# Designing a minibinder against thiamine diphosphokinase

This site on thiamine diphosphokinase from Bacillota consists mostly of loops, where prolines and other nonpolar side chains lie among charged groups and backbone carbonyls. An 80-residue minibinder has to cover greasy surface without stripping water from polar groups and leaving them unpaired. Every structure and binding outcome here is a computational prediction, not a measurement.

Target sequence: MGIKSKKGILVGGGPINKGFLRKELESGYDLLMAVDGGGKPLYDLGYIPNIMLGDFDSLPLQYREFFADKGAELFTYQREKDWTDLELGMDLALSRKIEEIQVFGGLGGRLDHTLANLSLLYKAKLQKTEAIMIGSEQIVTFLAPKEHIIITPFLDGHFSLLPYSSIVKGVSIAGAKYPLRNVTIELGSTRGVHNEFIATPVEIQIDSGYLLLIVEGLKHWPGGREIFQRPPA

Starting binder: RRRRWRRWIFKAVKKAFKLFVEYLEDAEDDEEGKEYFKKYVKLMKKNYKKELKEADDDDEDGDLIKEMLELLDEYEEALN

This is the structural model for those sequences.
């Protein structure tokens, strides 16, 4: 019998749908991390993080003292270079052997920070850690070589596949408006962009390379990672 | 000895329906969401009925589709 995956939830300071966050918190976790201003939504929802990470100008003293009094570990450091605090949080979660990571509050705001934060999902995928990033209106994850993902059937909304390798081979999409069968997608191509749901389960698989998967435009999304299923390899 | 992916597809659909119902129970004031879910169930029933008619008689997926249609009927009744 296998060991249950260790689950981590990282909450950054960007836009958050608190309903989505609450649903994931209620499902349980082994690590809960407040990154920068991410402490406020956790405080509002009544959850105590295991770790607070970042500089303290972005989180009022009352939250820091409250969480520390409840046993939260405090990690502070000087900002060096262009790294985001979410990267430091991701690295810490990976060092703690977290196997499934969900990131809230990492989308929205400056374009360069958003792009950098999305690359953290790729970093996690390279270390064979399942990671998704949940925005107020988007959910983002990666497909690695030989992976298969199934998306919940929706009536509306769209999804996009963006290559994250120079060449991505064996790309197949079934159950969407624009199916693909064993095609190659090269970096710089928009061939996988803006597909649409048609109320059937969407199956996506690849043979080699990495794809970024972005789902958005859902009007009544139930939230969280539950929209994705990943059959065992 | 059927493909495990087909079982996973139906499992994903069952989970989605359950999560939508739980969402609506938590969001009593969301009239637009309730209307969306009613349309969702109706369309899914139509799609699965069509898929069932096109399935081979000895196809294991037909049994799974019938199970899904029964579940959708339960959800539709609960919304009324």
């Amino acid at each position: 019998m296998g060991i249950k995956s260790k689950k981590g939830i990282l909450v950054g300071g960007g836009p958050i749908n608190k309903g989505f966050l609450r649903k994931e918190l209620e499902s349980g976790y082994d690590l809960l991390m407040a990154v920068d201003g991410g402490g406020k939504p956790l405080y509002d929802l009544g959850y105590i993080p295991n770790i607070m990470l970042g500089d303290f100008d972005s989180l009022p003293l009352q939250y820091r003292e409250f969480f520390a009094d409840k046993g939260a570990e405090l990690f502070t450091y000087q900002r060096e270079k262009d790294w985001t605090d979410l990267e430091l949080g991701m690295d810490l979660a990976l060092s703690r052997k977290i196997e499934e990571i969900q990131v809230f509050g990492g989308l929205g705001g400056r374009l360069d920070h958003t792009l950098a934060n999305l690359s953290l999902l790729y970093k996690a995928k390279l270390q064979k850690t399942e990671a998704i990033m949940i925005g107020s209106e988007q959910i983002v994850t990666f497909l690695a070589p030989k992976e298969h993902i199934i998306i919940t059937p929706f009536l509306d909304g769209h999804f996009s596949l963006l290559p994250y390798s120079s060449i991505v081979k064996g790309v197949s999409i079934a159950g969407a408006k624009y199916p693909l069968r064993n095609v190659t997608i090269e970096l710089g191509s928009t061939r996988g962009v803006h597909n649409e749901f048609i109320a059937t389960p969407v199956e996506i698989q690849i043979d080699s390379g990495y794809l970024l998967l972005i789902v958005e435009g859902l009007k009544h999304w139930p939230g969280g990672r539950e929209i994705f299923q990943r059959p065992p390899a | 000895r059927r493909r495990r992916w087909r079982r996973w597809i139906f499992k994903a659909v069952k989970k989605a329906f359950k999560l939508f119902v739980e969402y609506l129970e938590d969001a009593e004031d969301d009239e637009e969401g309730k209307e969306y879910f009613k349309k969702y169930v109706k369309l899914m029933k139509k799609n699965y009925k069509k898929e069932l008619k096109e399935a081979d008689d000895d196809d294991e997926d037909g049994d799974l589709i019938k199970e899904m249609l029964e579940l959708l009927d339960e959800y539709e009744e609960a919304l009324n």

Each step makes substitutions in the binder and compares the result with the parent, the best design so far. Substitutions come in pairs, so their individual contributions can only be inferred.

## Step 1: leucine 19 to asparagine, aspartate 30 to threonine

Under these substitutions, the binder's predicted affinity barely moves. Position 19 in the first helix turns polar, and position 30 in a loop loses its charge. Neither design settles into a reliable pose, so there are no contacts to interpret. The starting design remains the parent.

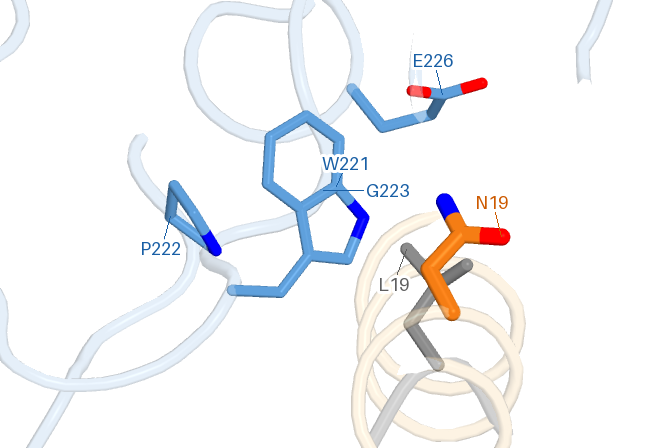
Leucine 19 to asparagine with target Trp221, Pro222 and Glu226, showing the old side chain in gray, the new in orange and the target in blue. The close-ups each come from a single predicted structure, whose polar contacts are dashed; the text counts only contacts that most of the models share.

## Step 2: alanine 12 to isoleucine, leucine 43 to tryptophan

This pair is likely a large improvement, and a defined pose emerges. Ile12 in the first helix meets target Ile150 and Gln229. Trp43 in the second lies against target Pro153, Phe154, Leu155, Phe197, Ile198 and Ala199. Its broad indole ring spans two largely nonpolar loops, plausibly anchoring the binder. Both substitutions carry forward.

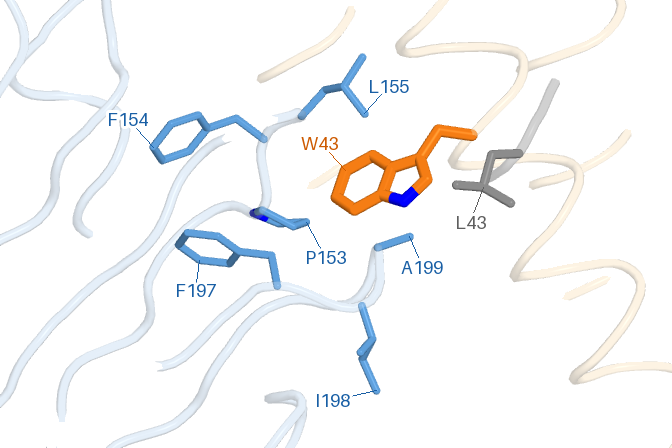
Leucine 43 to tryptophan with target Pro153 to Leu155 and Phe197 to Ala199.

## Step 3: tyrosine 40 to isoleucine, tryptophan 43 to isoleucine

According to the prediction, the double isoleucine variant binds far worse than the parent. Of the tryptophan's partners, Ile43 keeps only target Leu155 and Ala199. Ile40 finds nonpolar neighbours, but loses the tyrosine's contact with target Trp221 and its hydrogen bond to the Pro153 backbone. Hydrophobicity alone seems a poor replacement for the reach of these second-helix rings. The parent stays.

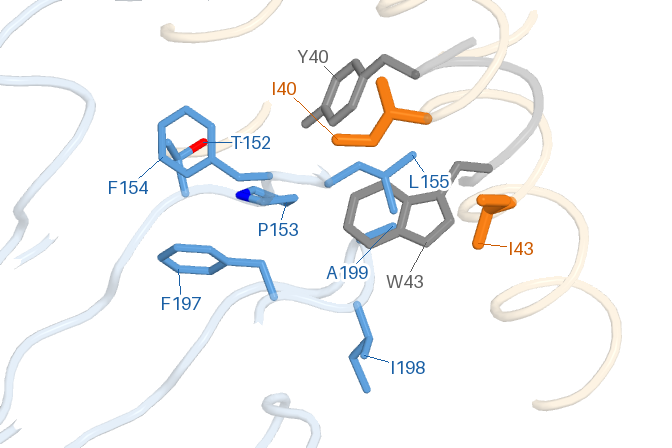
Tyrosine 40 and tryptophan 43 to isoleucine, with target Pro153, Phe154, Leu155 and Ala199.

## Step 4: isoleucine 9 to aspartate, phenylalanine 20 to tyrosine

For the Asp9/Tyr20 variant, predicted affinity rises. Both first-helix positions keep their target partners: Pro201 for position 9, and Trp221 and Pro222 for position 20. The gain may arise elsewhere, as binder Glu32 forms a salt bridge with target Lys219, while binder Leu19 and Val13 reach target Trp221 and Pro153, respectively. This variant becomes the parent.

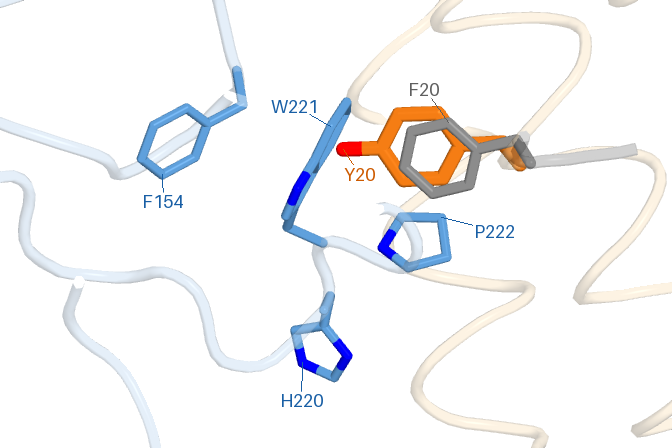
Phenylalanine 20 to tyrosine with target His220, Trp221 and Pro222.

## Step 5: isoleucine 12 to valine, glutamate 32 to proline

With Val12 and Pro32 present, the binder's hold is expected to loosen sharply. Valine, one carbon shorter, retains target Pro201 and Gln229 but no longer reaches Ile150 or Thr152. Proline removes the salt bridge to target Lys219 and may strain the second helix. Binder Lys15 also loses its salt bridge to target Glu226. Neither substitution is kept.

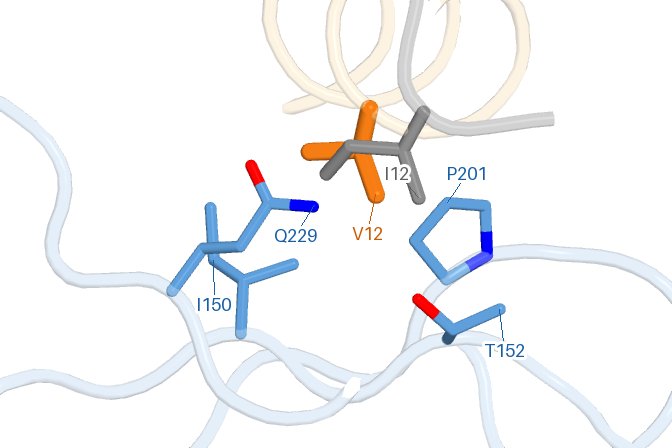
Isoleucine 12 to valine with target Ile150, Thr152, Pro201 and Gln229.

## Step 6: leucine 19 to phenylalanine, tyrosine 36 to leucine

The Phe19/Leu36 variant is predicted to underperform the parent by a wide margin. Phe19 trades target Trp221 for Pro222. In the second helix, Leu36 still meets target His220 but loses Leu155, including the backbone hydrogen bond, which a leucine side chain cannot make. The salt bridge from binder Glu32 also disappears. The parent is unchanged.

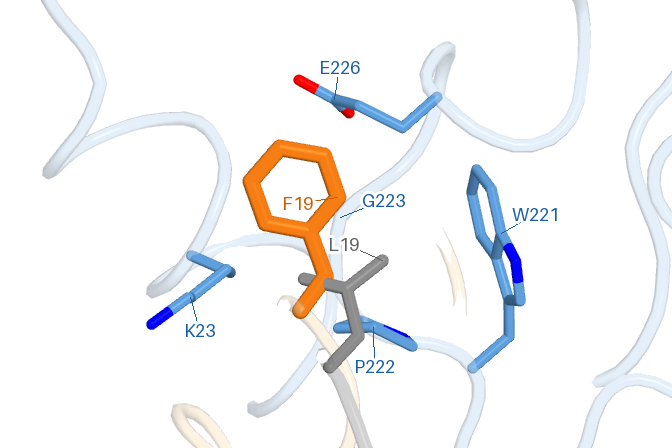
Leucine 19 to phenylalanine with target Trp221, Pro222 and Glu226.

## Step 7: leucine 19 to phenylalanine, asparagine 47 to aspartate

Under this pairing, computed affinity moves steeply downward. Phe19 touches target Lys23, Pro222, Gly223 and Glu226 but again leaves Trp221, suggesting that leucine fits better, though phenylalanine is never tested alone. Asp47 in the second helix loses target Ile198 and places a charge beside nonpolar Ala199, where shedding water may be costly. Both are dropped.

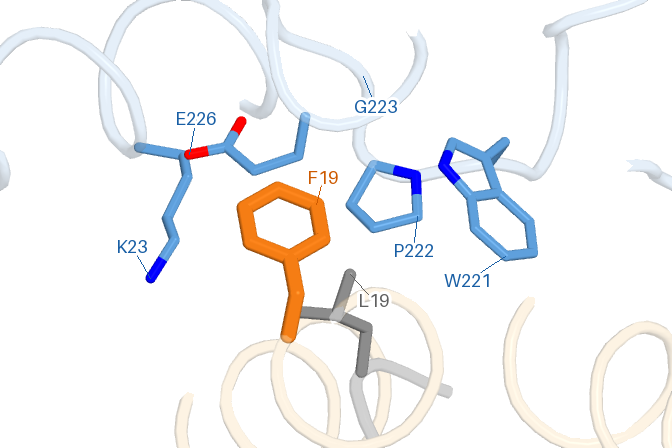
Leucine 19 to phenylalanine with target Lys23, Trp221, Pro222, Gly223 and Glu226.

## Step 8: glutamate 32 to methionine, lysine 39 to arginine

The Met32/Arg39 combination is likely a major setback. In the second helix, Arg39 turns the lysine's glancing contact with target Leu155 into a firmer one and adds a salt bridge to Asp156. Neutral Met32, however, abandons target Lys219 and His220, and binder Ile12, Val13 and Leu19 also lose contact at points. The new ion pair apparently cannot compensate, and the parent stands.

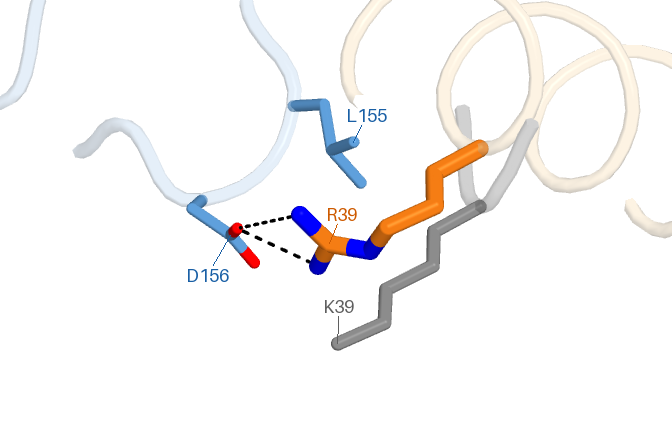
Lysine 39 to arginine with target Leu155 and Asp156.

## Step 9: tyrosine 36 to arginine, tyrosine 48 to phenylalanine

The prediction has the Arg36/Phe48 variant binding much worse than the parent. Both second-helix tyrosines give up hydrogen bonds to the target backbone, Tyr36 at Leu155 and Tyr48 at Ala199. Arg36 lies instead against target Lys219, a like charge. Phe48 differs only by a hydroxyl yet makes no lasting contact, hinting that the hydrogen bond holds the ring in place. Neither carries forward.

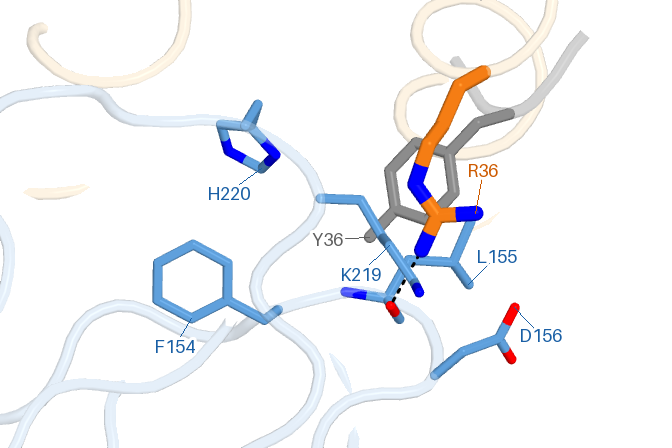
Tyrosine 36 to arginine with target Leu155, Lys219 and His220.

## Step 10: arginine 1 to serine, tryptophan 5 to lysine

For the Ser1/Lys5 variant, modelled affinity rises. Position 1, at the N-terminus, has no stable target contact before or after. In the first helix, Trp5 rests on target Pro201, whereas Lys5 only grazes Glu203, and binder Val13 loses contacts too. The contacts do not explain the gain. This variant becomes the parent.

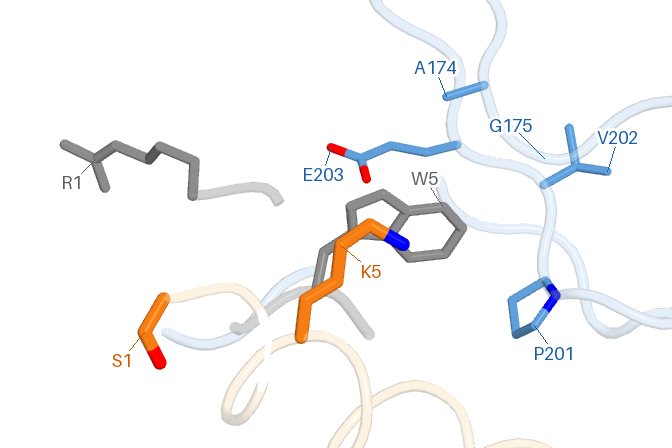
Arginine 1 to serine and tryptophan 5 to lysine, with target Pro201 and Glu203.

## Step 11: tyrosine 23 to serine, glycine 33 to leucine

With Ser23 and Leu33 in place, the binder's hold is predicted to loosen. In the first helix, Ser23 gains a hydrogen bond to target Lys23 but gives up the ring's contact with Pro222. In the second, Leu33 meets target His220 more fully than glycine does. Covering the proline may be worth more than these additions. The parent is retained.

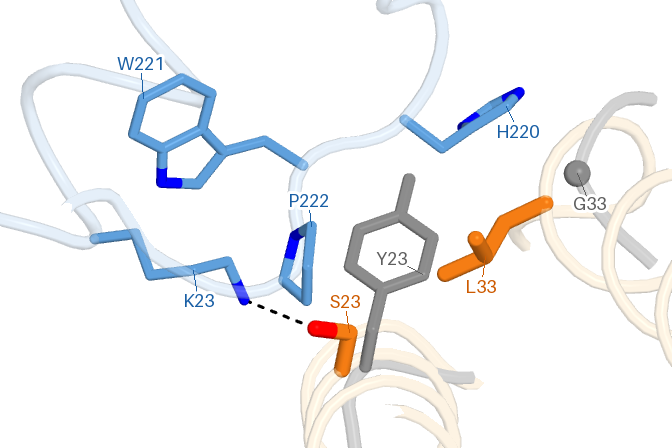
Tyrosine 23 to serine and glycine 33 to leucine, with target Lys23, His220 and Pro222.

## Step 12: glutamate 32 to glutamine, methionine 44 to proline

The Gln32/Pro44 variant ranks far below the parent in predicted binding, and no dependable pose remains. In the parent, Glu32 pairs with target Lys219 and Met44 touches Ala199. Glutamine removes the charge, while proline, lacking a backbone NH, probably disrupts the second helix right beside binder Trp43. Both are discarded.

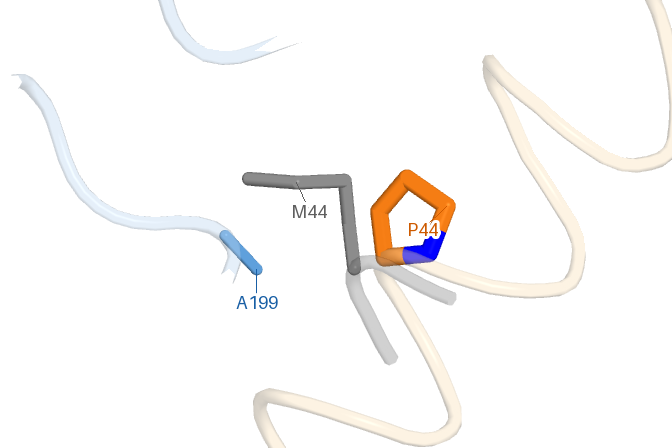
Methionine 44 to proline with target Ala199, the variant being laid onto the parent's pose.

## Step 13: valine 13 to leucine, asparagine 47 to tyrosine

Under these substitutions, expected affinity moves upward. In the first helix, Val13 only brushes target Pro153, while the longer Leu13 sits against both Pro153 and Pro201. Tyr47 gives up the asparagine's hydrogen bond to the target Ala199 backbone but covers Ile198, Ala199 and Thr200. Binder Tyr48 now bonds to that backbone, although Tyr40 loses its bond to target Pro153. Fuller coverage plausibly explains the gain, and both substitutions carry forward.

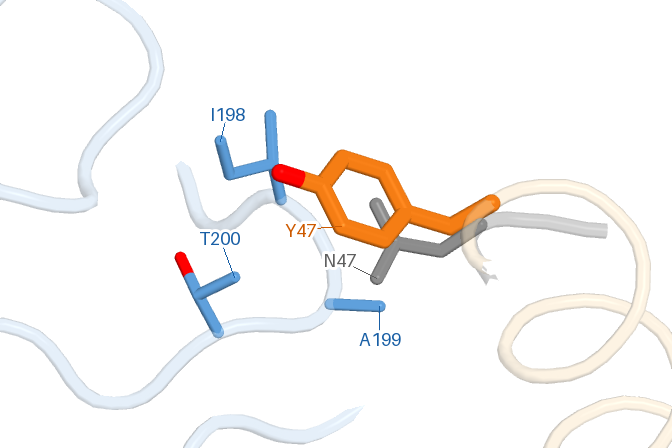
Asparagine 47 to tyrosine with target Ile198, Ala199 and Thr200.

## Step 14: glutamate 32 to glutamine, tyrosine 36 to methionine

The Gln32/Met36 pair is likely a setback. Gln32 loses the salt bridge to target Lys219. Met36 keeps target His220 but neither touches Leu155 nor bonds to its backbone, so the loss of both polar links may be responsible. A pose survives with Gln32 here, pointing to proline as the likelier cause of the collapse in step 12. The parent stays.

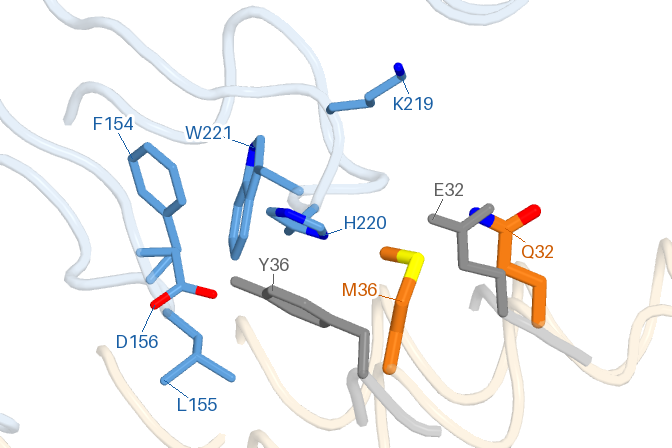
Glutamate 32 to glutamine and tyrosine 36 to methionine, with target Leu155, Lys219 and His220.

## Step 15: tryptophan 8 to lysine, alanine 16 to leucine

According to the prediction, the Lys8/Leu16 variant binds worse than the parent. Lys8 loses the tryptophan's contact with target Pro232 and only skims Ile150. Leu16 meets target Thr152 and Pro222 instead of Trp221. Binder Ile12 and Leu19 also lose contacts, as though the added bulk displaces the first helix. Neither substitution is kept.

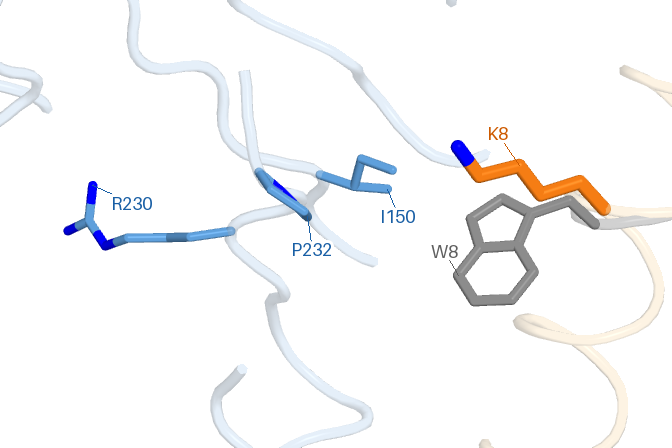
Tryptophan 8 to lysine with target Ile150, Arg230 and Pro232.

## The resulting design

The best design is the step 13 variant, which carries Ser1, Lys5, Asp9, Ile12, Leu13, Tyr20, Trp43 and Tyr47. It is predicted to bind far better than the starting design, with a confidently modelled interface.

Final binder: SRRRKRRWDFKILKKAFKLYVEYLEDAEDDEEGKEYFKKYVKWMKKYYKKELKEADDDDEDGDLIKEMLELLDEYEEALN

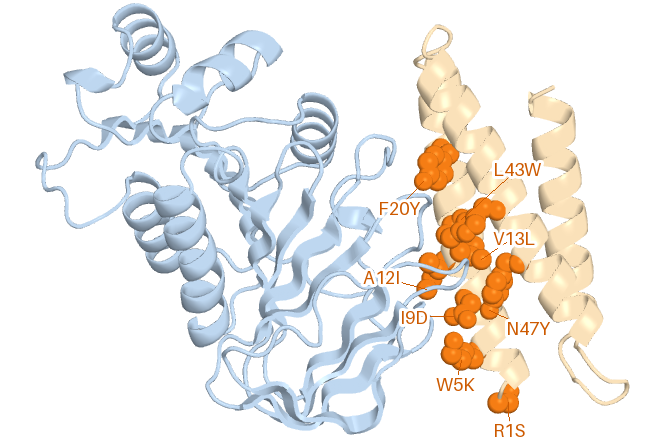
The whole final complex, with the target in pale blue, the binder in pale orange and side chains that differ from the start as orange spheres.

## What this target wants from a binder

The predictions favor an aromatic-rich second helix. Binder Trp43 spans the target loops around Phe154 and Ile198, flanked by Tyr40, Met44 and Tyr47. Tyrosines at binder positions 36 and 48 supply hydrogen bonds to the target backbone at Leu155 and Ala199.

On the first helix, they favor aliphatic side chains of the right size: Ile12 toward target Ile150, Leu13 against Pro153 and Pro201, and a small Ala16 with Leu19 against Trp221. Binder Trp8, Tyr20 and Tyr23 lay rings against target prolines, whereas positions 5 and 9 accept charged residues. Salt bridges join binder Glu32 to target Lys219 and binder Lys15 to target Glu226.

Although no substitution is tested alone, the predictions argue against prolines in the second helix, neutralizing position 32, replacing the tyrosines at 36 and 48, shrinking 12 or 43, enlarging 16 or 19, and putting aspartate at 47. They also disfavor the variants that add a new polar contact while giving up an established interaction.